# An antibody Fv against 3-dehydroquinate dehydratase

The target is 3-dehydroquinate dehydratase from a Myxococcales bacterium.

Target sequence: MKIAVLNGPNLNLLGQREPELYGTTTLVDIEQQMQTLAEALRVELTFGQYNGEGELVTALQAADRVDGVILNAAAYTHTSIALRDAVLAIRPPVWGVHLTDPSTREDFRRIDYLADVVFNQTVGRGPEGYLVALQSLIQTLRTEG

Starting Fv, numbered sequentially along each chain: VH: EVQLVESGGGLIQPGGSLRLSCAASGLTEDDYMMHWVRQAPGKGLEWVSVLINLTHIYYADSVKGRFTISRNNSKNTLYLQMNSLRAEDTAIYYCARQEDFTIRSWGQGTLVTVSS VL: DIQMTQSPSSVSASVGDRVTITCRASQGIDKELAWYQQKPGKAPQLLIYAASNLPSGVPPRFSGSGSGTDFTLTITSLQPEDFASYYCQQYVSPMQLTFGGGTKVEIK

Predicted structure:
């Protein structure tokens, strides 16, 4: 079983900026925790982080060959019809991740172009949300396949 | 068949320390998800801790900073070091093995009594 | 932390009865719920996973249902070996598992 973990803009700065909002856990820390859990569950992971919308679109298209996708689209969640169309174009289930609850933030973050096209999503759990999403996606693939 | 046998339980005073052991047999090389679960006499089950792939460890809030889970792979032995014990830590302690997402193998437990 | 509220705490029933046990999560857990059976003096055993899936060897008189916050375990025709305690357990977070308070099924 192969799962692609795709991260949108600025997530490479986790643990450095706004620690009051996002904490001190880095993206590397998250990837290490996910890799450990995936190994215990006999799942292969690939990781990618992209600041460009087009790069993230291309990464989603390339993920058509994997069994599942975990996507934290970051700011592009609220702006990108291009990512929305990429999610619709690929066959694997896409599980969305949001570190914070967008409904408690700026009004322009309440628009979510991906919510109705992703298979499911994990919201407002901080870095733990990646582990929750990974376990939930693996269970879905093994029990619903 | 996986078999788990706990040992090291006993009577201890509040503030004391105790180390539990879990001897495992029948494990494969990919058995990396091991738990401690406790049950107070006449009460329900309470999750205590998990060790994932020898490197990632999580604890219940009630035991964080007091309990340490560890494993000796060469002896297939799981440990629970319990420090600063309290009366509410009195329980049967089960060693348990997770397969996929759920606990599929349990030991028969070892009793820890914390009393003056 | 996800609290699991299980009811009833006990039920008195006869062989052949239908028994229903409920479990409520304090927040949404999708289908990440297990049920365990514990017979007197024994360690627990897995009964149901993913809210409704029966492992091999579990009799079909057991069934689970629910999603989100509300879950049910049903025994459609109680047998003598089913007199035990039953626990729900959420596993939506791999870093913190929690159990319900348990339901003791006793002979009437």
């Amino acid at each position: 079983m192969k799962i692609a973990v795709l991260n949108g803009p600025n997530l490479n700065l986790l643990g450095q900026r706004e620690p009051e909002l996002y904490g001190t856990t880095t993206l590397v820390d998250i990837e290490q925790q996910m890799q450990t859990l995936a190994e215990a569950l006999r799942v292969e992971l690939t990781f990618g982080q992209y600041n460009g919308e087009g790069e993230l679109v291309t990464a989603l298209q390339a993920a058509d060959r994997v069994d599942g996708v975990i996507l934290n689209a970051a700011a592009y969640t609220h702006t990108s019809i291009a990512l929305r169309d990429a999610v619709l174009a690929i066959r694997p289930p896409v599980w969305g991740v949001h570190l914070t609850d967008p409904s408690t933030r700026e009004d322009f973050r309440r628009i979510d172009y991906l919510a109705d096209v992703v298979f499911n999503q994990t919201v407002g759990r901080g870095p733990e949300g990646y582990l929750v999403a990974l376990q939930s996606l693996i269970q879905t693939l093994r029990t619903e396949g | 068949e996986v078999q788990l046998v706990e040992s090291g339980g006993g009577l201890i005073q509040p503030g004391g320390s105790l180390r539990l052991s879990c001897a495992a047999s029948g494990l494969t090389e990919d058995d990396y998800m091991m738990h401690w679960v406790r049950q107070a006499p006449g009460k329900g089950l309470e999750w205590v801790s998990v060790l994932i792939n020898l490197t990632h460890i999580y604890y219940a809030d009630s035991v964080k900073g007091r309990f340490t889970i560890s494993r000796n792979n060469s002896k297939n032995t799981l440990y629970l070091q319990m420090n600063s014990l309290r009366a509410e830590d009195t329980a049967i302690y089960y060693c348990a093995r997770q397969e996929d997402f759920t606990i599929r193998s349990w030991g028969q437990g070892t009793l820890v009594t914390v009393s003056s | 932390d996800i609290q699991m509220t299980q009811s009833p705490s006990s039920v008195s029933a006869s062989v052949g009865d239908r028994v229903t046990i409920t479990c409520r999560a304090s927040q949404g857990i999708d289908k990440e719920l297990a049920w365990y059976q514990q017979k007197p003096g024994k360690a627990p055993q897995l009964l149901i996973y993913a809210a409704s899936n029966l492992p091999s060897g579990v009799p079909p008189r057991f069934s689970g249902s629910g999603s989100g916050t509300d879950f049910t375990l049903t025994i459609t025709s109680l047998q003598p070996e089913d007199f035990a305690s039953y626990y729900c357990q959420q596993y939506v977070s791999p870093m913190q598992l929690t159990f319900g308070g348990g339901t003791k099924v006793e002979i009437k």

All structures and binding effects described here come from computational models, and none is an experimental finding.

## Light-chain CDR3

The first variant, V to Y at light-chain position 92, is predicted to keep the binding strength of the incumbent, here the starting design. Valine only grazes target R125, V132 and Q135, whereas tyrosine packs against R125 and V132, and light-chain E32 gains a hydrogen bond to target Q135. The ring fits, but the added contacts bring no clear benefit, and valine stays.

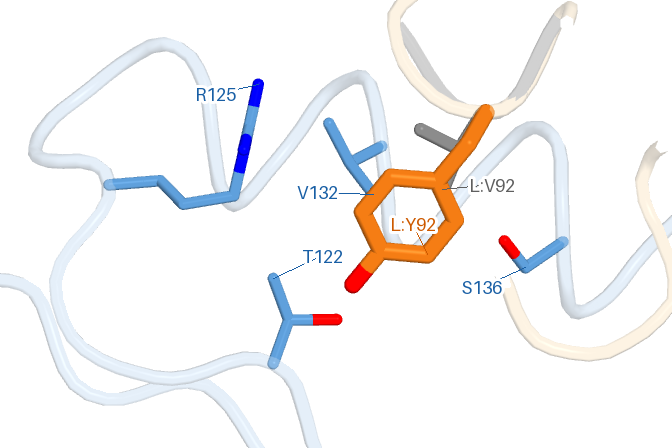
Light-chain V to Y at position 92, with the old side chain in gray, the new one in orange and target T122, R125, V132 and S136 in blue. Only one of the repeated predictions is pictured each time, with dashes for its possible hydrogen bonds; the discussion ignores those that don't recur across predictions.

In terms of predicted binding, M to T at light-chain position 95 is an improvement, and it becomes the incumbent. Methionine packs against target E128 and L131, which threonine only brushes, while heavy-chain Y58 picks up a hydrogen bond to target Q33. A short polar side chain may suit the neighborhood of a carboxylate better than a long, flexible, greasy one.

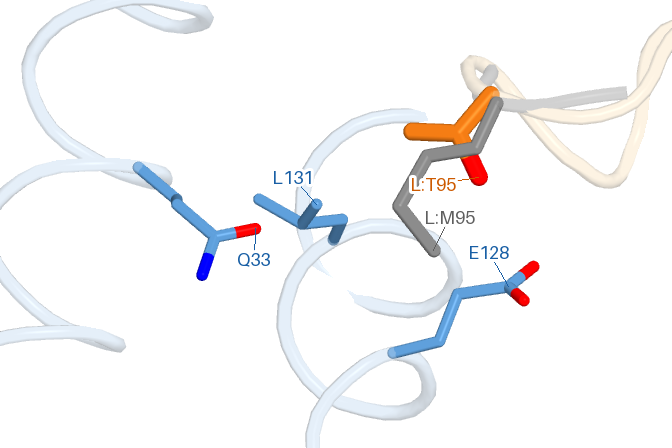
Light-chain M to T at position 95, with target Q33, E128 and L131.

## Heavy-chain CDR2

With I to L at heavy-chain position 52, predicted affinity falls sharply. Isoleucine rests on T36 and L37 of a target helix, but with leucine the model finds no reliable placement for the Fv. The two residues are isomers, so I suspect that shape matters here as well as hydrophobicity.

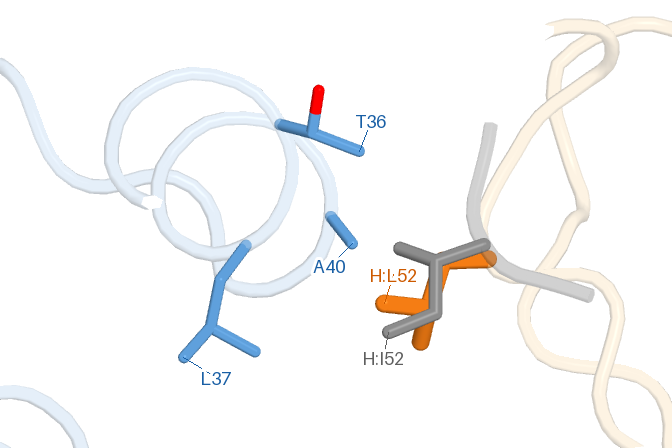
Heavy-chain I to L at position 52, with target T36, L37 and A40.

Next comes H to D at heavy-chain position 56, a computed improvement that is carried forward. Histidine packs against target Q32, Q33 and T36 and hydrogen-bonds to T36. Aspartate keeps only the T36 packing, and the bond from heavy-chain Y58 to target Q33 goes too. In exchange, heavy-chain M33 gains packing on target L37, and heavy-chain F101 on target R142. Perhaps the smaller side chain lets the heavy chain seat better.

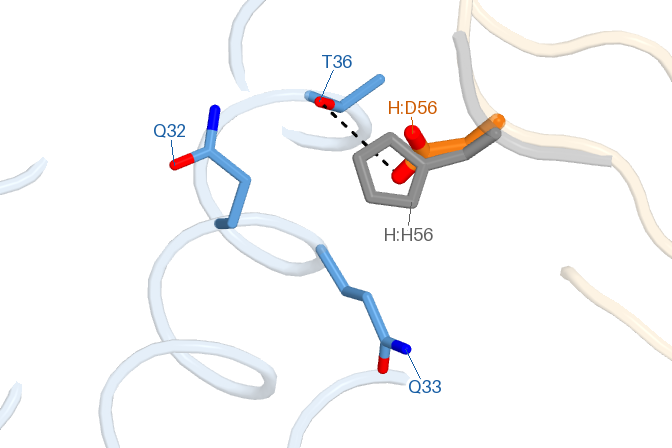
Heavy-chain H to D at position 56, with target Q32, Q33 and T36.

## The CDR1 and CDR3 loops of both chains

The variant combining F to L at heavy-chain position 101 with T to S at light-chain position 95 loses much of the incumbent's predicted strength. Heavy-chain F101 lies against target L41, Q135, I138, Q139 and R142, while light-chain T95 lightly touches E128 and L131. The variant has no dependable binding mode. Losing the broad aromatic face is the likelier cause, though neither substitution is tested alone.

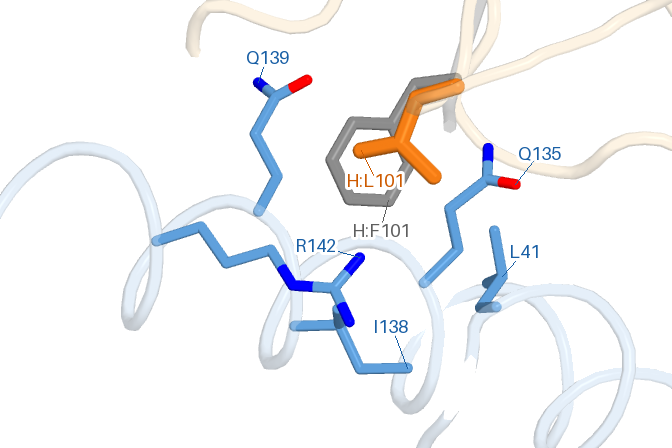
Heavy-chain F to L at position 101, laid onto the earlier design's pose, with target L41, Q135, I138, Q139 and R142.

For modelled binding, D to F at heavy-chain position 31 with K to Y at light-chain position 31 is a large step backward. The aspartate skims target E39, A40 and R42, the lysine skims Q139, and with both replaced the complex cannot be placed with confidence. Such faint contacts explain little, although trading two charges for bulky rings could disturb the loops or the electrostatics.

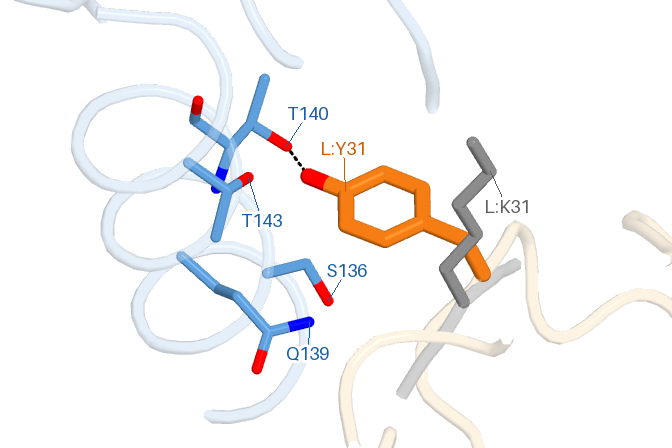
Light-chain K to Y at position 31, with target S136, Q139, T140 and T143.

Expected affinity drops steeply with F to D at heavy-chain position 101 and V to T at light-chain position 92. No convincing pose emerges. The valine has only glancing contact with target V132, Q135 and S136, so suspicion falls again on the phenylalanine, without proof. A carboxylate would be a poor partner for target L41 and I138, even with R142 nearby.

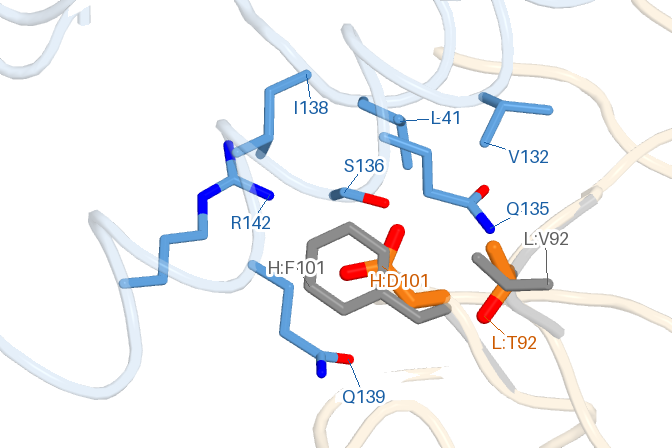
Heavy-chain F to D at position 101 and light-chain V to T at position 92, laid onto the earlier design's pose, with target L41, V132, Q135, S136, I138, Q139 and R142.

Then comes Y to F at light-chain position 91, a large predicted regression. Phenylalanine keeps both the backbone hydrogen bond to target Q135 and the packing on Q139, but loses the hydrogen bond to Q139. Only a hydroxyl has been removed, which suggests that this bond matters a great deal, perhaps because the glutamine amide is otherwise covered and left without a partner.

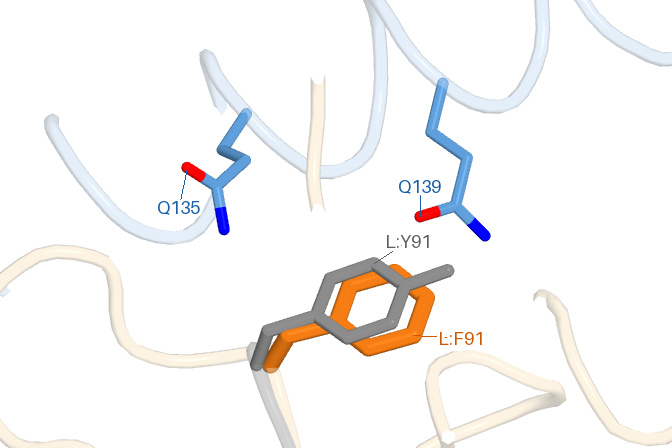
Light-chain Y to F at position 91, with target Q135 and Q139.

## The CDR1 loops and their neighbors

The interaction modelled for D to E at heavy-chain position 31 with I to T at heavy-chain position 52 is far weaker than the incumbent's. The Fv adopts a different pose. Heavy-chain residue 31 leaves target E39, A40 and R42 for a backbone hydrogen bond to Q16, and residue 52 leaves T36 and L37 to graze target N51. Threonine has isoleucine's branching but less nonpolar surface, which may loosen the hold on the helix, although the glutamate could also contribute.

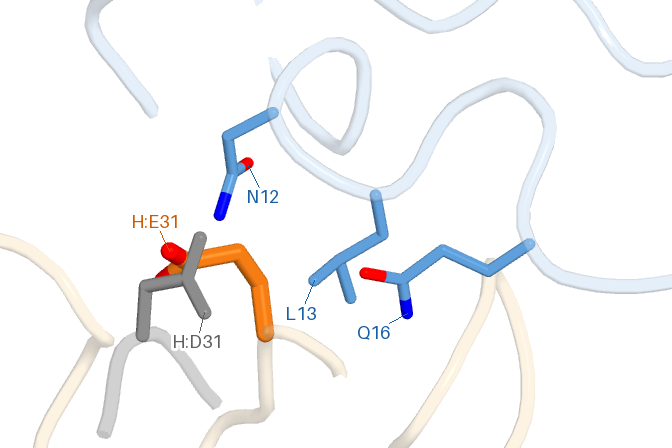
Heavy-chain D to E at position 31, with the old binder laid onto the new pose and target N12, L13 and Q16.

In predicted binding, D to N at light-chain position 30 with E to N at light-chain position 32 is a major setback. In the incumbent, the aspartate hydrogen-bonds to target N120, and the glutamate both bonds to and packs on S136. The double amide variant yields no trustworthy pose. It removes two negative charges and shortens one side chain, and this variant alone cannot separate those effects.

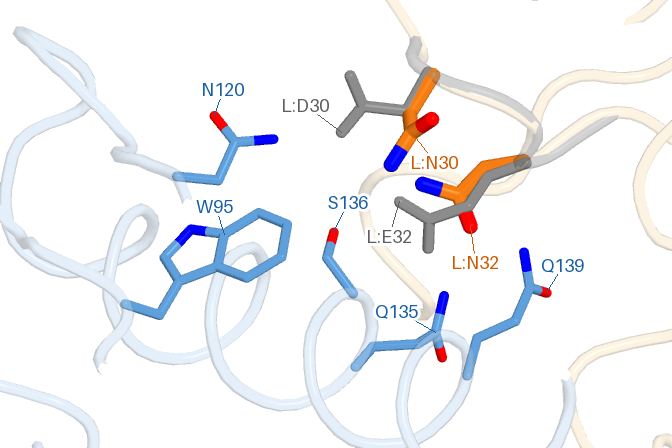
Light-chain D to N at position 30 and E to N at position 32, laid onto the earlier design's pose, with target W95, N120, Q135, S136 and Q139.

Computed affinity increases with D to N at light-chain position 30 and V to Y at light-chain position 92, and this variant becomes the incumbent. Asparagine gives up the bond to target N120 and sits loosely by W95, N120 and S136. Tyrosine again replaces valine's slight contacts with packing on target R125 and V132, while light-chain P94 loses its packing on Q135. Tyrosine alone was neutral in the starting design, so the gain could come from asparagine, the pairing or the changed background. Either way, the N120 bond looks dispensable.

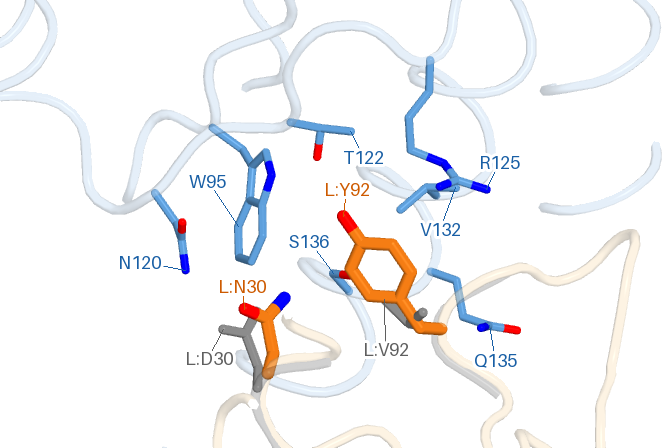
Light-chain D to N at position 30 and V to Y at position 92, with target W95, N120, T122, R125, V132, Q135 and S136.

Pairing M to F at heavy-chain position 33 with E to P at light-chain position 32 gives a severe predicted regression. Methionine packs on target L37 and A40, glutamate holds S136, and the variant fails to settle into a credible pose. A rigid ring may crowd the helix, and proline cannot make glutamate's side-chain hydrogen bond. Either could be responsible.

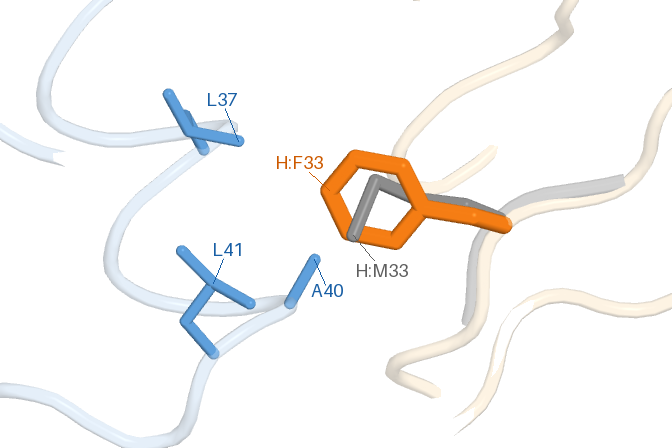
Heavy-chain M to F at position 33, laid onto the earlier design's pose, with target L37, A40 and L41.

The variant with E to W at heavy-chain position 29 and I to H at heavy-chain position 52 loses a great deal of predicted strength. Glutamate grazes target R42, whereas tryptophan makes no persistent contact. Histidine only skims T36 and L37, where isoleucine packs, and heavy-chain N53 gains packing and a hydrogen bond with T36, apparently without compensating. The result fits a preference for isoleucine, though the tryptophan may share the blame.

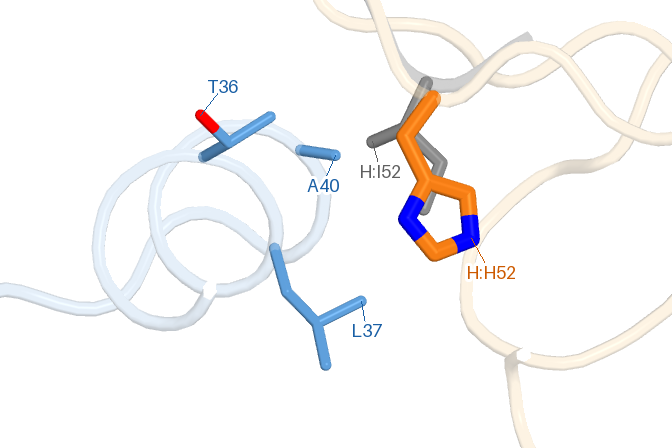
Heavy-chain I to H at position 52, with target T36, L37 and A40.

In terms of modelled binding, E to N at light-chain position 32 on its own is a long step backward. The hydrogen bond and packing with target S136 disappear, and asparagine finds no stable partner. The pose shifts, and heavy-chain I52 loses its packing on target L37. I infer that glutamate's reach or charge helps position the whole Fv, which could also account for the two earlier double variants that replace it.

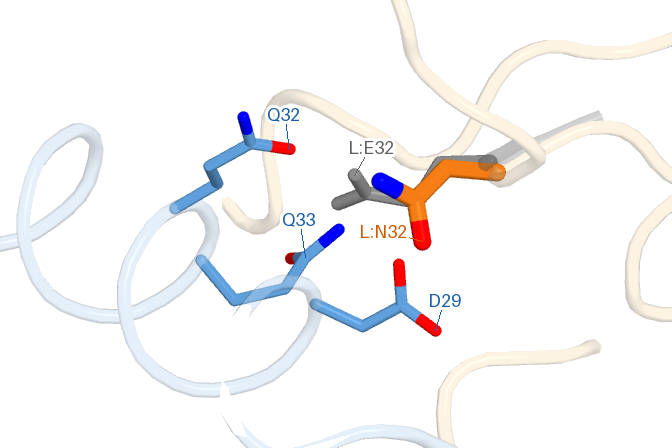
Light-chain E to N at position 32, with the old binder laid onto the new pose and target D29, Q32 and Q33.

## The assembled interface

The best design carries H to D at heavy-chain position 56 and, in the light chain, D to N at position 30, V to Y at position 92 and M to T at position 95. It is predicted to bind far better than the starting Fv, and its interface is modelled with confidence.

Final sequence: VH: EVQLVESGGGLIQPGGSLRLSCAASGLTEDDYMMHWVRQAPGKGLEWVSVLINLTDIYYADSVKGRFTISRNNSKNTLYLQMNSLRAEDTAIYYCARQEDFTIRSWGQGTLVTVSS VL: DIQMTQSPSSVSASVGDRVTITCRASQGINKELAWYQQKPGKAPQLLIYAASNLPSGVPPRFSGSGSGTDFTLTITSLQPEDFASYYCQQYYSPTQLTFGGGTKVEIK

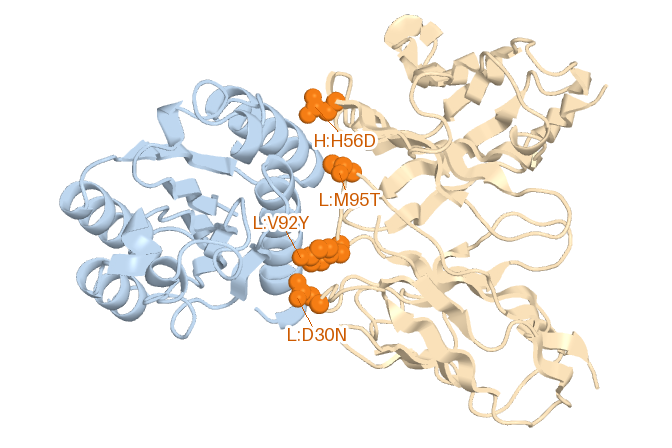
The whole final complex, with the target in pale blue, the binder in pale orange and the side chains that differ from the start as orange spheres.

## What this target wants

The predictions favor a binder that spans two helical stretches of the target, T36 to L41 and E128 to R142. On the heavy chain, they favor isoleucine at 52 against target T36 and L37, and a small aspartate over histidine at 56. Heavy-chain M33 on target L37 and A40, and the aromatic F101 on L41 and I138, look worth keeping, though each is only replaced alongside another substitution. Heavy-chain D100, never varied, forms salt bridges with target R42 and R142.

On the light chain, the clearest preferences are polar: the Y91 hydroxyl for target Q139 and a long, acidic E32 for S136. Threonine is favored over methionine at 95, and in the final model it joins light-chain S93 in hydrogen-bonding to target E128. Light-chain P94 packs on target L37, L131 and V132, and N30 and Y92 are favored as a pair.

The predictions argue against even conservative changes at heavy-chain 52 and light-chain 32 and 91, and give no encouragement to adding bulky rings in the CDR1 loops. The modelled gains come from adjusting the residues around these anchors, sometimes at the cost of a hydrogen bond.